# Antibody variants against a Campylobacterales mRNA interferase

The antibody Fv covered a broad face of its target, an mRNA interferase from Campylobacterales, where strands bearing hydrophobic side chains, threonines and an arginine lay between lysine-containing loops. All structures and binding outcomes here were computed, and none was measured.

Target sequence: MKQGEIWYIDFNPTIGKEINKIRPAVIIDDDYLASCHMRFVMPLTTWQDKFADLPWIKQINPNRLNGLKNISGINVQQARYISTQRFVNQVGTIDIDSLNDIHAILIKLINPNLKII

Starting design: VH: EVQLVQSGAEVKKPGASVKVSCKASGYTPPVDITHWVRQAPGQGLEWIGGIFVQRSTTKYRQKFQGRVTMTADTSTSTVYMELSSLRSEDTAVYYCARLGGGKRIHTNPNIMEVWGQGTLVTVSS VL: DVQVTQSPSSLSASVGDRVTITCRSSQSLIDFFGEIELSWYLHKPGKAPQLLIYEGSLRASGVPDRFSGSGSGTDFTLTISSLQPEDFATYYCMQDYETPFTFGQGTKVEIK

The two are predicted to dock like this:
């Protein structure tokens, strides 16, 4: 599991008990933390035109690397830590520019009061 | 693309069992959730259950719990539905359904994009 | 369990008519990712069901533009803008928000 990879993840309350809520998500955290058995992910949803004006979702177009069938949105607002036990299959990887964009959106949503020292 | 080909029609007596096969010809999606849906004569569509092939996780509608078993053979790309203790009201056309084939991923793998041709199961004395 | 109810149960229309079928859910079908978990199917006797609309409003591959889906979290509509002879069939909505997945009772569309 590496940063920028897209995986299908079991988001159901109990692992392995249900067939719904299996959804793709992108790993966004540093691989340095991989030994913690938790990864920080952002789920993907099918793109809708109503998303164009929303500040918390990043449009991503299908390509050979990411493996998506449809224009999709990376839902930055729904970012969460999740157990690696919930990970099903790796299905793609996003490009570095898209990864940088979703990191920038997340920082903007957190709105940190940072000082340059 | 993917085609789902089901086993042929069956005539059974009450109390018997039937096992319907659903063979995929095409790419296996990275998440294969295959559903079974039936339609009795003069009735609407009824979801029976589904199997998440990669995890062997099954979920059944309560009325079928204890009578239905869904299994998969990944070496032949085939999913099976077995319905036991057959009754006359189990007379129906049985369909399998899942995502279409191809390497591309959907955000919701429970979409029933591709359907088998249907298998008529007749239960009569 | 989530229930979905269709209206009307049947209708008759002429070629070229605008047809509207409604589907109402017992609870919201918007999941926590914001996706609408409702789909529409066409079913003709002797044929397998055919997916028309998924996620409330998205047309499946190969489905003509005359078919459209819309709706809020509990109220959904399938519209056929100009009915064609091949459109006489029974139409079903289905929710996949939670198991057991459930179909509406169906709407039979007959050509006058």
């Amino acid at each position: 599991m590496k940063q920028g990879e897209i995986w299908y993840i079991d988001f159901n309350p109990t692992i392995g008990k249900e067939i719904n809520k299996i959804r793709p998500a992108v790993i966004i955290d540093d691989d340095y933390l991989a030994s913690c058995h938790m990864r920080f992910v952002m789920p993907l949803t099918t793109w809708q035109d109503k998303f164009a004006d929303l500040p918390w979702i990043k449009q991503i177009n299908p390509n050979r690397l990411n493996g998506l069938k449809n224009i999709s949105g990376i839902n930055v607002q729904q970012a969460r830590y999740i157990s690696t036990q919930r990970f099903v299959n790796q299905v793609g990887t996003i490009d570095i520019d898209s990864l940088n964009d979703i990191h920038a959106i997340l920082i903007k949503l957190i709105n940190p009061n940072l000082k340059i020292i | 693309e993917v085609q789902l080909v089901q086993s042929g029609a069956e005539v059974k007596k009450p109390g018997a069992s039937v096992k319907v096969s659903c063979k995929a010809s095409g790419y296996t999606p990275p998440v294969d959730i295959t559903h079974w849906v039936r339609q009795a004569p003069g009735q609407g569509l009824e979801w029976i259950g589904g199997i998440f092939v990669q995890r062997s996780t099954t979920k059944y509608r309560q009325k079928f719990q204890g009578r239905v078993t869904m299994t998969a053979d990944t070496s032949t790309s085939t999913v099976y539905m077995e319905l036991s203790s057959l009754r006359s009201e189990d007379t129906a056309v049985y369909y399998c359904a899942r995502l279409g084939g191809g390497k591309r991923i959907h955000t919701n793998p429970n979409i029933m994009e591709v359907w088998g041709q249907g298998t008529l199961v007749t239960v009569s004395s | 369990d989530v229930q979905v109810t269709q209206s009307p149960s049947s209708l008759s229309a002429s070629v070229g008519d605008r047809v509207t079928i409604t589907c109402r859910s017992s609870q919201s079908l918007i999941d926590f990712f914001g996706e609408i978990e409702l789909s529409w199917y066409l079913h003709k006797p002797g044929k397998a069901p055919q997916l028309l609309i998924y996620e409330g409003s998205l047309r499946a591959s190969g489905v003509p533009d005359r078919f459209s889906g819309s709706g809020s979290g509990t109220d959904f509509t399938l519209t056929i803008s100009s009915l064609q002879p091949e459109d006489f069939a029974t139409y079903y909505c289905m929710q996949d928000y939670e198991t057991p997945f459930t179909f509406g009772q169906g709407t039979k569309v007959e050509i006058k």

Numbering runs sequentially along each chain rather than by an antibody scheme. At the start, CDR-H3 lay across target Y8, R23 and the G67–K69 loop, while CDR-H2 covered target G16–I19 and V88. CDR-L1 brought acidic and aromatic side chains to target R23. Each round altered the running best, initially the starting design.

## Round 1: light-chain L58->G

For predicted binding to the target, light-chain L58->G was inconsequential. This CDR-L2 leucine had rested against target T46, whereas glycine made no lasting contact. That packing apparently contributed little, and the change was not kept.

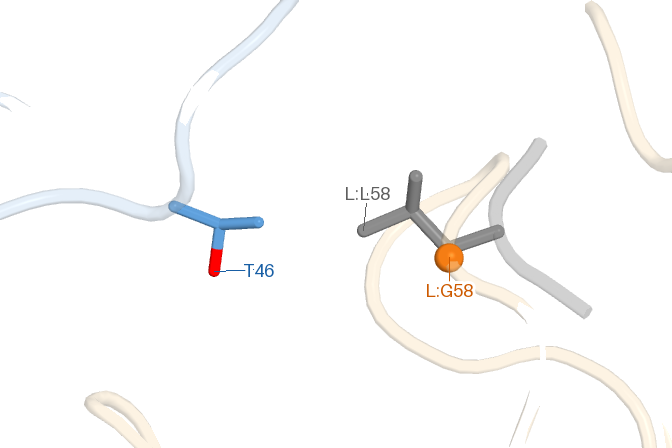
Light-chain L58->G beside target T46, with the old side chain gray, the new residue orange and the target blue. Here and below, any dashes link polar atoms that lie close in one sampled model; the description keeps to bonds found in a majority of the models.

## Round 2: heavy-chain T57->P

With heavy-chain T57->P in place, the target was predicted to be engaged worse than by the running best. In CDR-H2, threonine had hydrogen-bonded to the backbone of target G16 and lain against K17 and E18. Proline held none of these contacts, and nearby heavy-chain K59 came off target I19. Proline's restricted backbone probably fitted this stretch poorly, and threonine stayed.

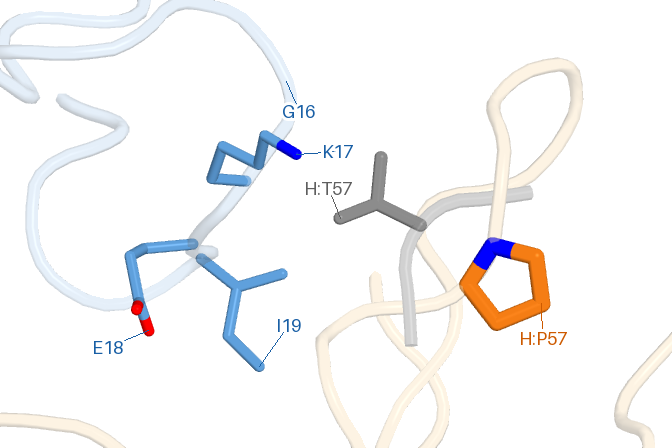
Heavy-chain T57->P with target G16, K17, E18 and I19.

## Round 3: light-chain G34->L

Against the target, the light-chain G34->L variant performed better in the predictions than the running best. Glycine at this CDR-L1 position had no stable contact. Leucine leaned on target F51, and its backbone hydrogen-bonded to target Q48. Covering an aromatic ring with a hydrophobic side chain plausibly extended the interface, and the change was carried forward.

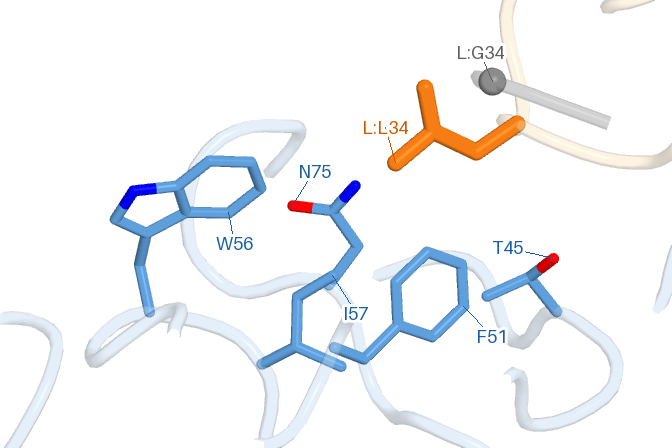
Light-chain G34->L with target T45, F51, W56, I57 and N75.

## Round 4: heavy-chain T57->V and R104->E

The variant with heavy-chain T57->V and R104->E was set against the running best, and its computed binding was about the same. Valine, shaped much like threonine, preserved the packing along target G16–E18. In CDR-H3, arginine had spanned target N63 and G67–K69 and bonded to the L68 backbone. Glutamate touched only K69 but formed a salt bridge there, perhaps an even trade. Neither change was kept.

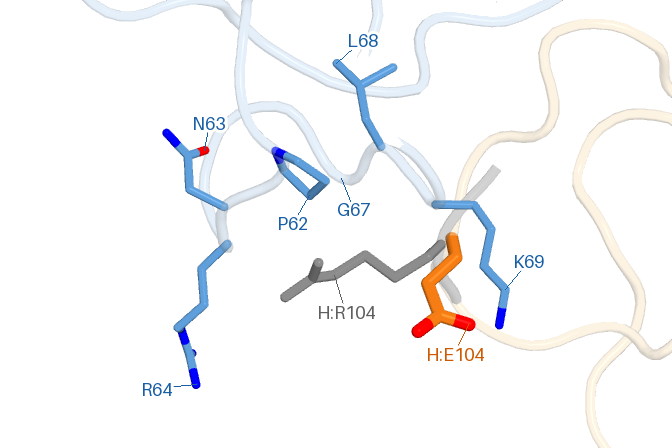
Heavy-chain R104->E with target N63, G67, L68 and K69.

## Round 5: heavy-chain R55->K and light-chain D31->I

The variant with heavy-chain R55->K and light-chain D31->I was expected to bind about as tightly as the running best. The CDR-H2 arginine had hydrogen-bonded to the backbone of target Q85 and F87, while lysine only grazed V88. In CDR-L1, isoleucine replaced salt bridges to target K21 and R23 with packing against the same residues. Their long carbon stems may have offered some compensation. Both changes were left behind.

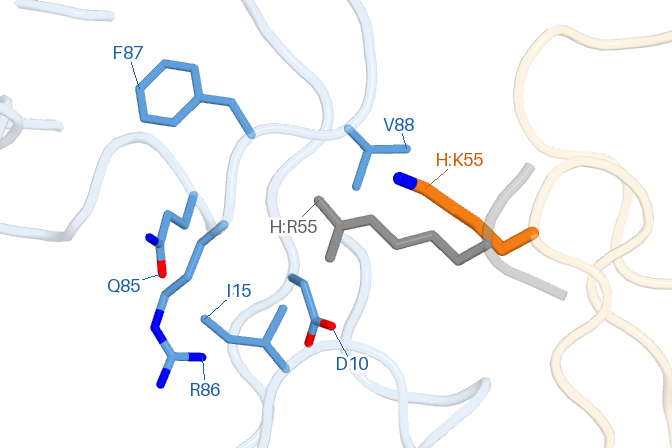
Heavy-chain R55->K with target Q85, R86, F87 and V88.

## Round 6: heavy-chain R104->H and light-chain E55->H

For modelled binding, heavy-chain R104->H with light-chain E55->H made little difference. Of the arginine's contacts, the shorter histidine retained only target K69, again suggesting that the wider reach was dispensable. The CDR-L2 position merely brushed target T46 with either side chain. The running best stood.

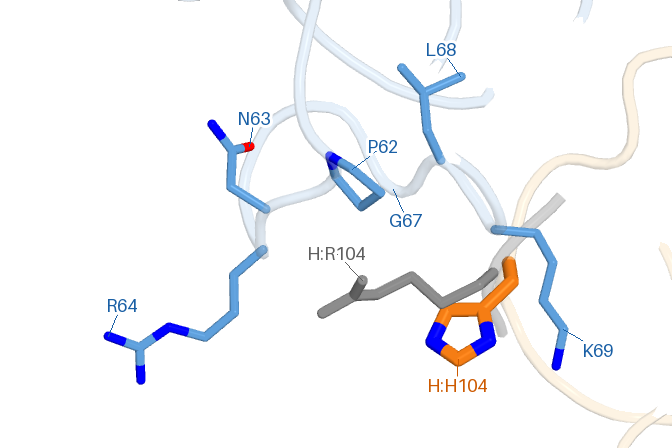
Heavy-chain R104->H with target N63, G67, L68 and K69.

## Round 7: light-chain F32->E and E35->D

With light-chain F32->E and E35->D in place, predicted engagement of the target was better than for the running best. In CDR-L1, phenylalanine had lain against target Q78 and R80. Glutamate gave up that packing, kept the backbone hydrogen bond to Q78 and formed a salt bridge with target K21. The shorter aspartate at light-chain 35 lost packing on target T45 but still hydrogen-bonded to T45 and the T46 backbone.

An extra acid plausibly suited this basic patch, although neither change was tested alone. Both were carried forward alongside light-chain L34.

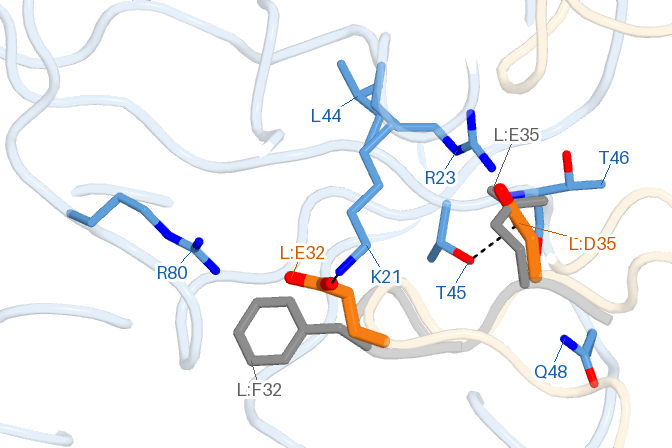
Light-chain F32->E and E35->D with target K21, R23, T45, T46 and R80.

## Round 8: heavy-chain T57->V and R104->E

Against the target, the variant with heavy-chain T57->V and R104->E was predicted to perform on par with the new running best. As in round 4, valine maintained contact with target G16–E18, and glutamate exchanged broader loop contacts for a salt bridge to target K69. The altered CDR-L1 seemed not to affect this trade, and neither change was adopted.

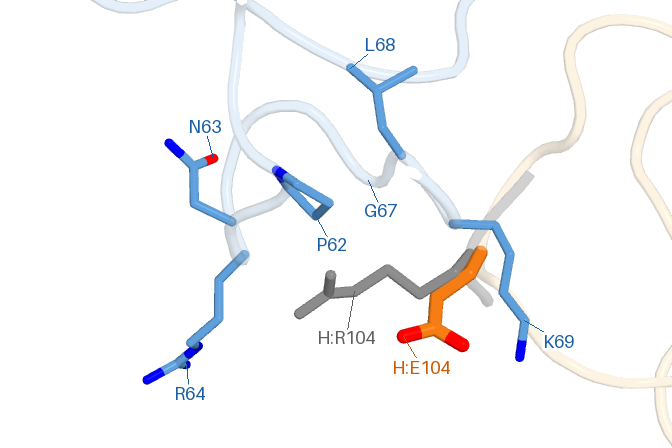
Heavy-chain R104->E beside target G67, L68 and K69.

## Round 9: heavy-chain N108->D

When the heavy-chain N108->D variant was set against the running best, its predicted binding was indistinguishable. This CDR-H3 residue still lay against target R23, with a salt bridge in place of its hydrogen bond. Light-chain D31 and E37 already paired with that arginine, so further negative charge may have had little to add. Asparagine stayed.

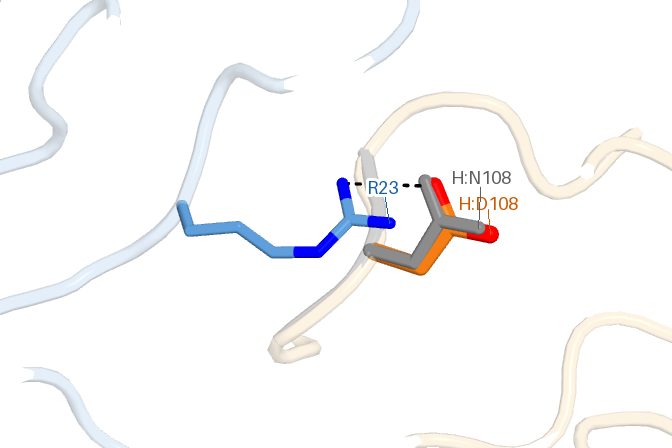
Heavy-chain N108->D with target R23.

## Round 10: heavy-chain F52->Y and light-chain Y54->D

The variant with heavy-chain F52->Y and light-chain Y54->D was expected to bind more weakly than the running best. The CDR-H2 phenylalanine had touched target I22 and V88, but tyrosine retained only I22. In the light-chain framework, aspartate lost the original tyrosine's hydrogen bond to target N70. A hydroxyl near hydrophobic residues, the missing bond or both could have been responsible. The pair was dropped.

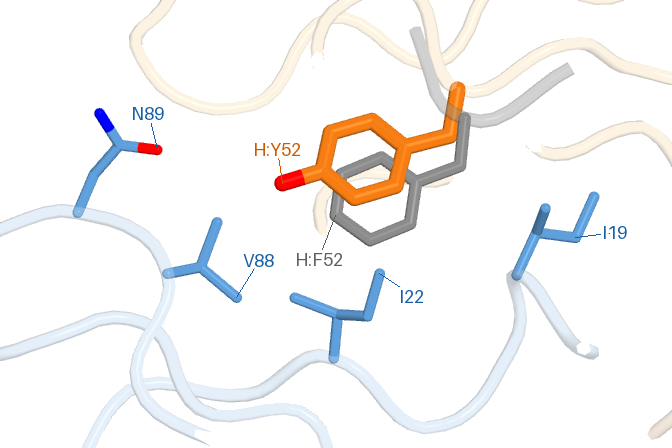
Heavy-chain F52->Y with target I19, I22, V88 and N89.

## Round 11: heavy-chain F52->L and light-chain Y97->V

For computed binding, heavy-chain F52->L with light-chain Y97->V was inconsequential. Leucine also held target I22 and lost V88, so that loss alone seemed unlikely to explain round 10. In CDR-L3, tyrosine had scarcely met target N20, whereas valine bonded to it through its backbone, which needs no aromatic ring. Neither change was retained.

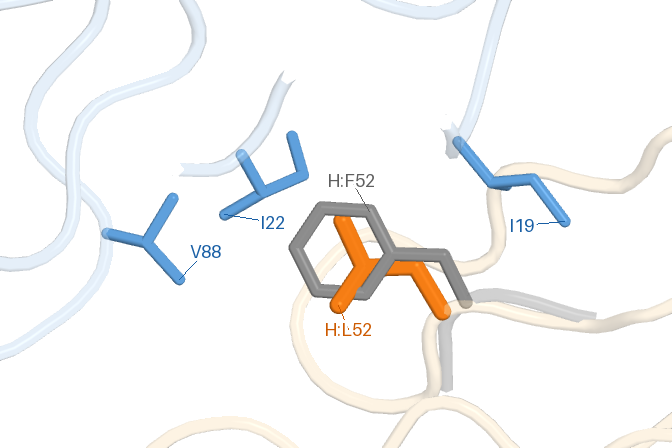
Heavy-chain F52->L with target I19, I22 and V88.

## Round 12: heavy-chain F52->Y and light-chain F33->Y

With heavy-chain F52->Y and light-chain F33->Y in place, modelled engagement was worse than for the running best. The CDR-L1 tyrosine preserved phenylalanine's contacts with target F11, R23, P43 and T45, while the heavy-chain tyrosine again lost target V88. Together with round 10, this suggested that a hydroxyl at heavy-chain 52 suited its nonpolar surroundings poorly, though that change was never isolated. Both phenylalanines stayed.

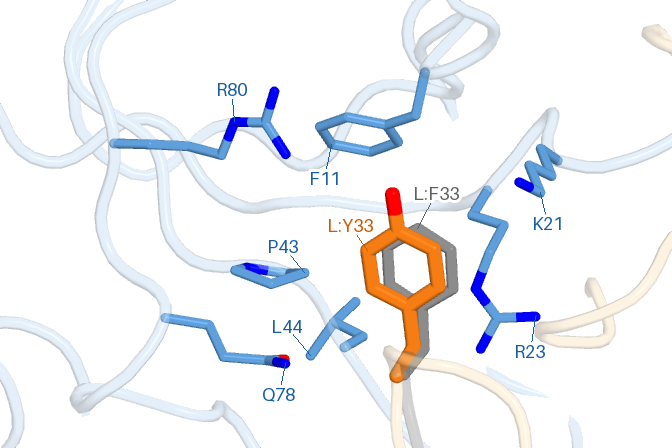
Light-chain F33->Y with target F11, R23 and P43.

## Round 13: heavy-chain G50->I and light-chain I36->S

Against the target, the variant with heavy-chain G50->I and light-chain I36->S performed far worse in the predictions than the running best. The CDR-H2 glycine had hardly touched target I19. Isoleucine pressed against it, as did heavy-chain F52 and T57, while heavy-chain V31 lost target I22. In CDR-L1, serine gave up most of the contact with target Q48.

Added bulk may have shifted the target loop, and the smaller serine may have left CDR-L1 less supported. The two effects could not be separated, and both changes were discarded.

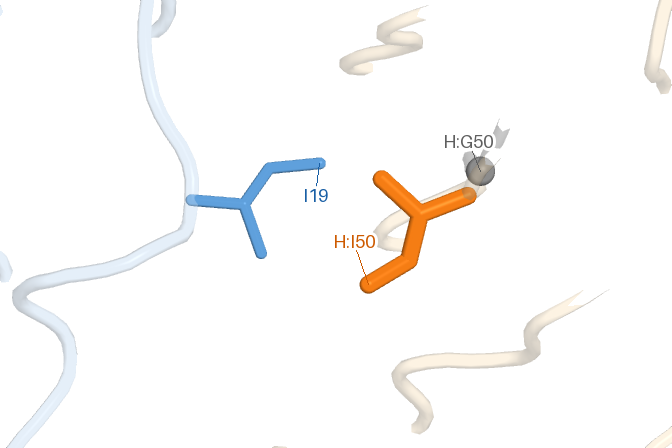
Heavy-chain G50->I with target I19.

## Round 14: heavy-chain R55->H

Set against the running best, the heavy-chain R55->H variant showed comparable predicted binding. Histidine settled against target V88 and gave up arginine's hydrogen bonds to the backbone of target Q85 and F87. As in round 5, those bonds appeared replaceable. The change was not carried forward.

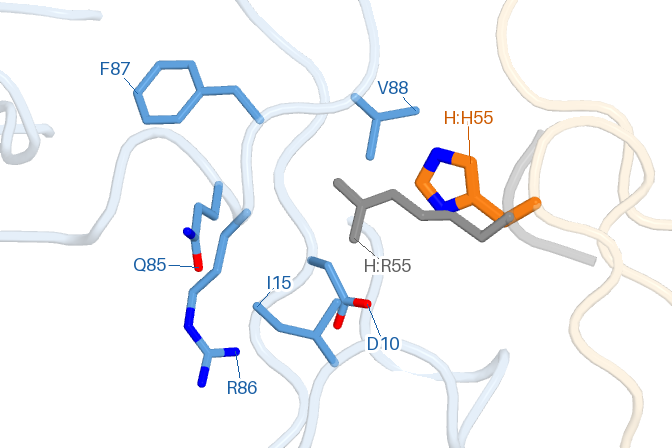
Heavy-chain R55->H with target Q85, F87 and V88.

## Round 15: heavy-chain F52->L and light-chain L58->M

The variant with heavy-chain F52->L and light-chain L58->M was expected to bind about as tightly as the running best. The heavy-chain leucine again held target I22 without V88. The longer, flexible methionine reached target T46 and N70, which the light-chain leucine had only skimmed. In keeping with round 1, packing there seemed to matter little, and the running best was unchanged.

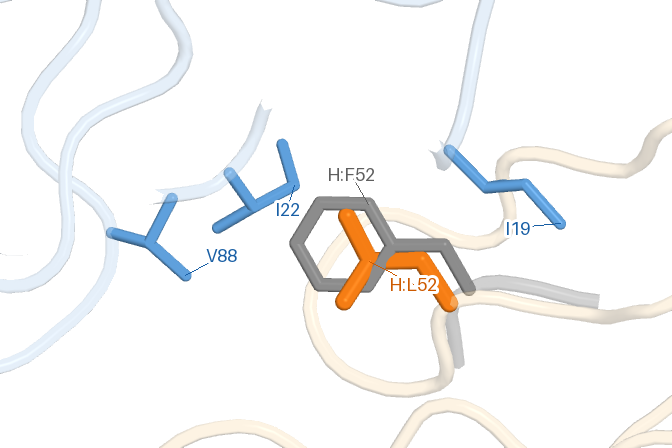
Heavy-chain F52->L beside target I19, I22 and V88.

## Round 16: light-chain T99->S

For predicted binding, light-chain T99->S was neutral. Removing a methyl group from this CDR-L3 residue reduced its packing against target I19 to a glancing contact with E18 and I19. Heavy-chain I33 and K59 still covered target I19, perhaps cushioning the loss. Threonine was retained.

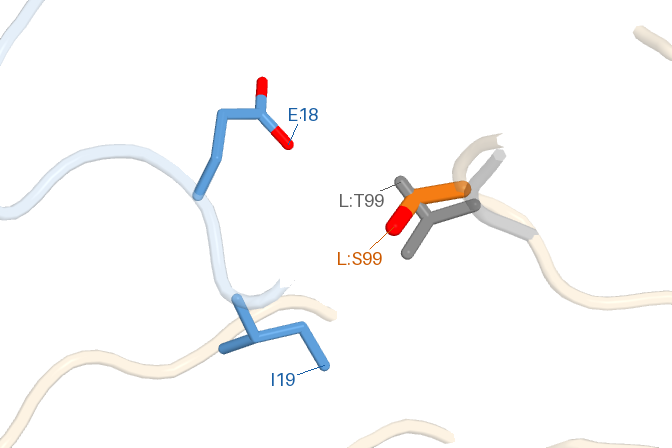
Light-chain T99->S with target E18 and I19.

## Round 17: heavy-chain P30->A and light-chain E98->Q

With heavy-chain P30->A and light-chain E98->Q in place, the target was predicted to be engaged about as well as by the running best. In CDR-H1, alanine lost proline's packing against target N89 and V91 but kept the Y8 contact and the backbone hydrogen bond to N89, which may have sufficed. The CDR-L3 residue hardly reached target N20, charged or not. Neither change was kept.

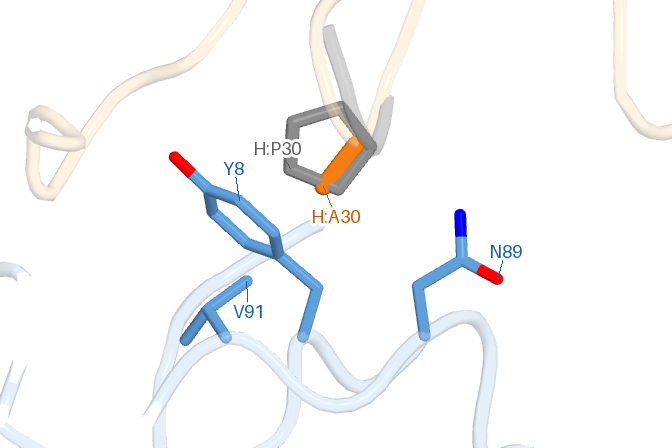
Heavy-chain P30->A with target Y8, N89 and V91.

## The final design and the target's preferences

The overall best was the round 7 variant, carrying light-chain F32->E, G34->L and E35->D. Its predicted binding ranked far above that of the start, and its interface was modelled with confidence.

Final design: VH: EVQLVQSGAEVKKPGASVKVSCKASGYTPPVDITHWVRQAPGQGLEWIGGIFVQRSTTKYRQKFQGRVTMTADTSTSTVYMELSSLRSEDTAVYYCARLGGGKRIHTNPNIMEVWGQGTLVTVSS VL: DVQVTQSPSSLSASVGDRVTITCRSSQSLIDEFLDIELSWYLHKPGKAPQLLIYEGSLRASGVPDRFSGSGSGTDFTLTISSLQPEDFATYYCMQDYETPFTFGQGTKVEIK

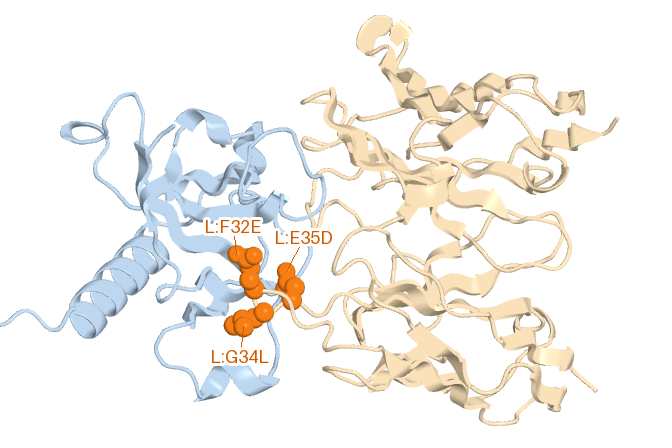
The final complex, with the target pale blue, the binder pale orange and the side chains that differ from the start as orange spheres.

The predictions favored a CDR-L1 that combined acidic and hydrophobic side chains. Light-chain E32 paired with target K21, light-chain D31 and E37 with target R23, and light-chain D35 bonded to target T45 and T46. Beside them, light-chain F33 covered target F11 and P43, and light-chain L34 met target F51. Heavy-chain I105, T107 and P109 supplied central packing around target Y8, I22 and P24, although they were never varied.

In CDR-H2, the predictions favored a nonpolar phenylalanine or leucine at heavy-chain 52 and a small branched threonine or valine at 57. Heavy-chain 30, 55, 104 and 108 and light-chain 31, 55, 58 and 97–99 accepted the alternatives tried without clear gain. Proline at heavy-chain 57 was disfavored, as were both variants with tyrosine at heavy-chain 52. The predictions argued most strongly against pairing a bulky isoleucine at heavy-chain 50 with a small serine at light-chain 36.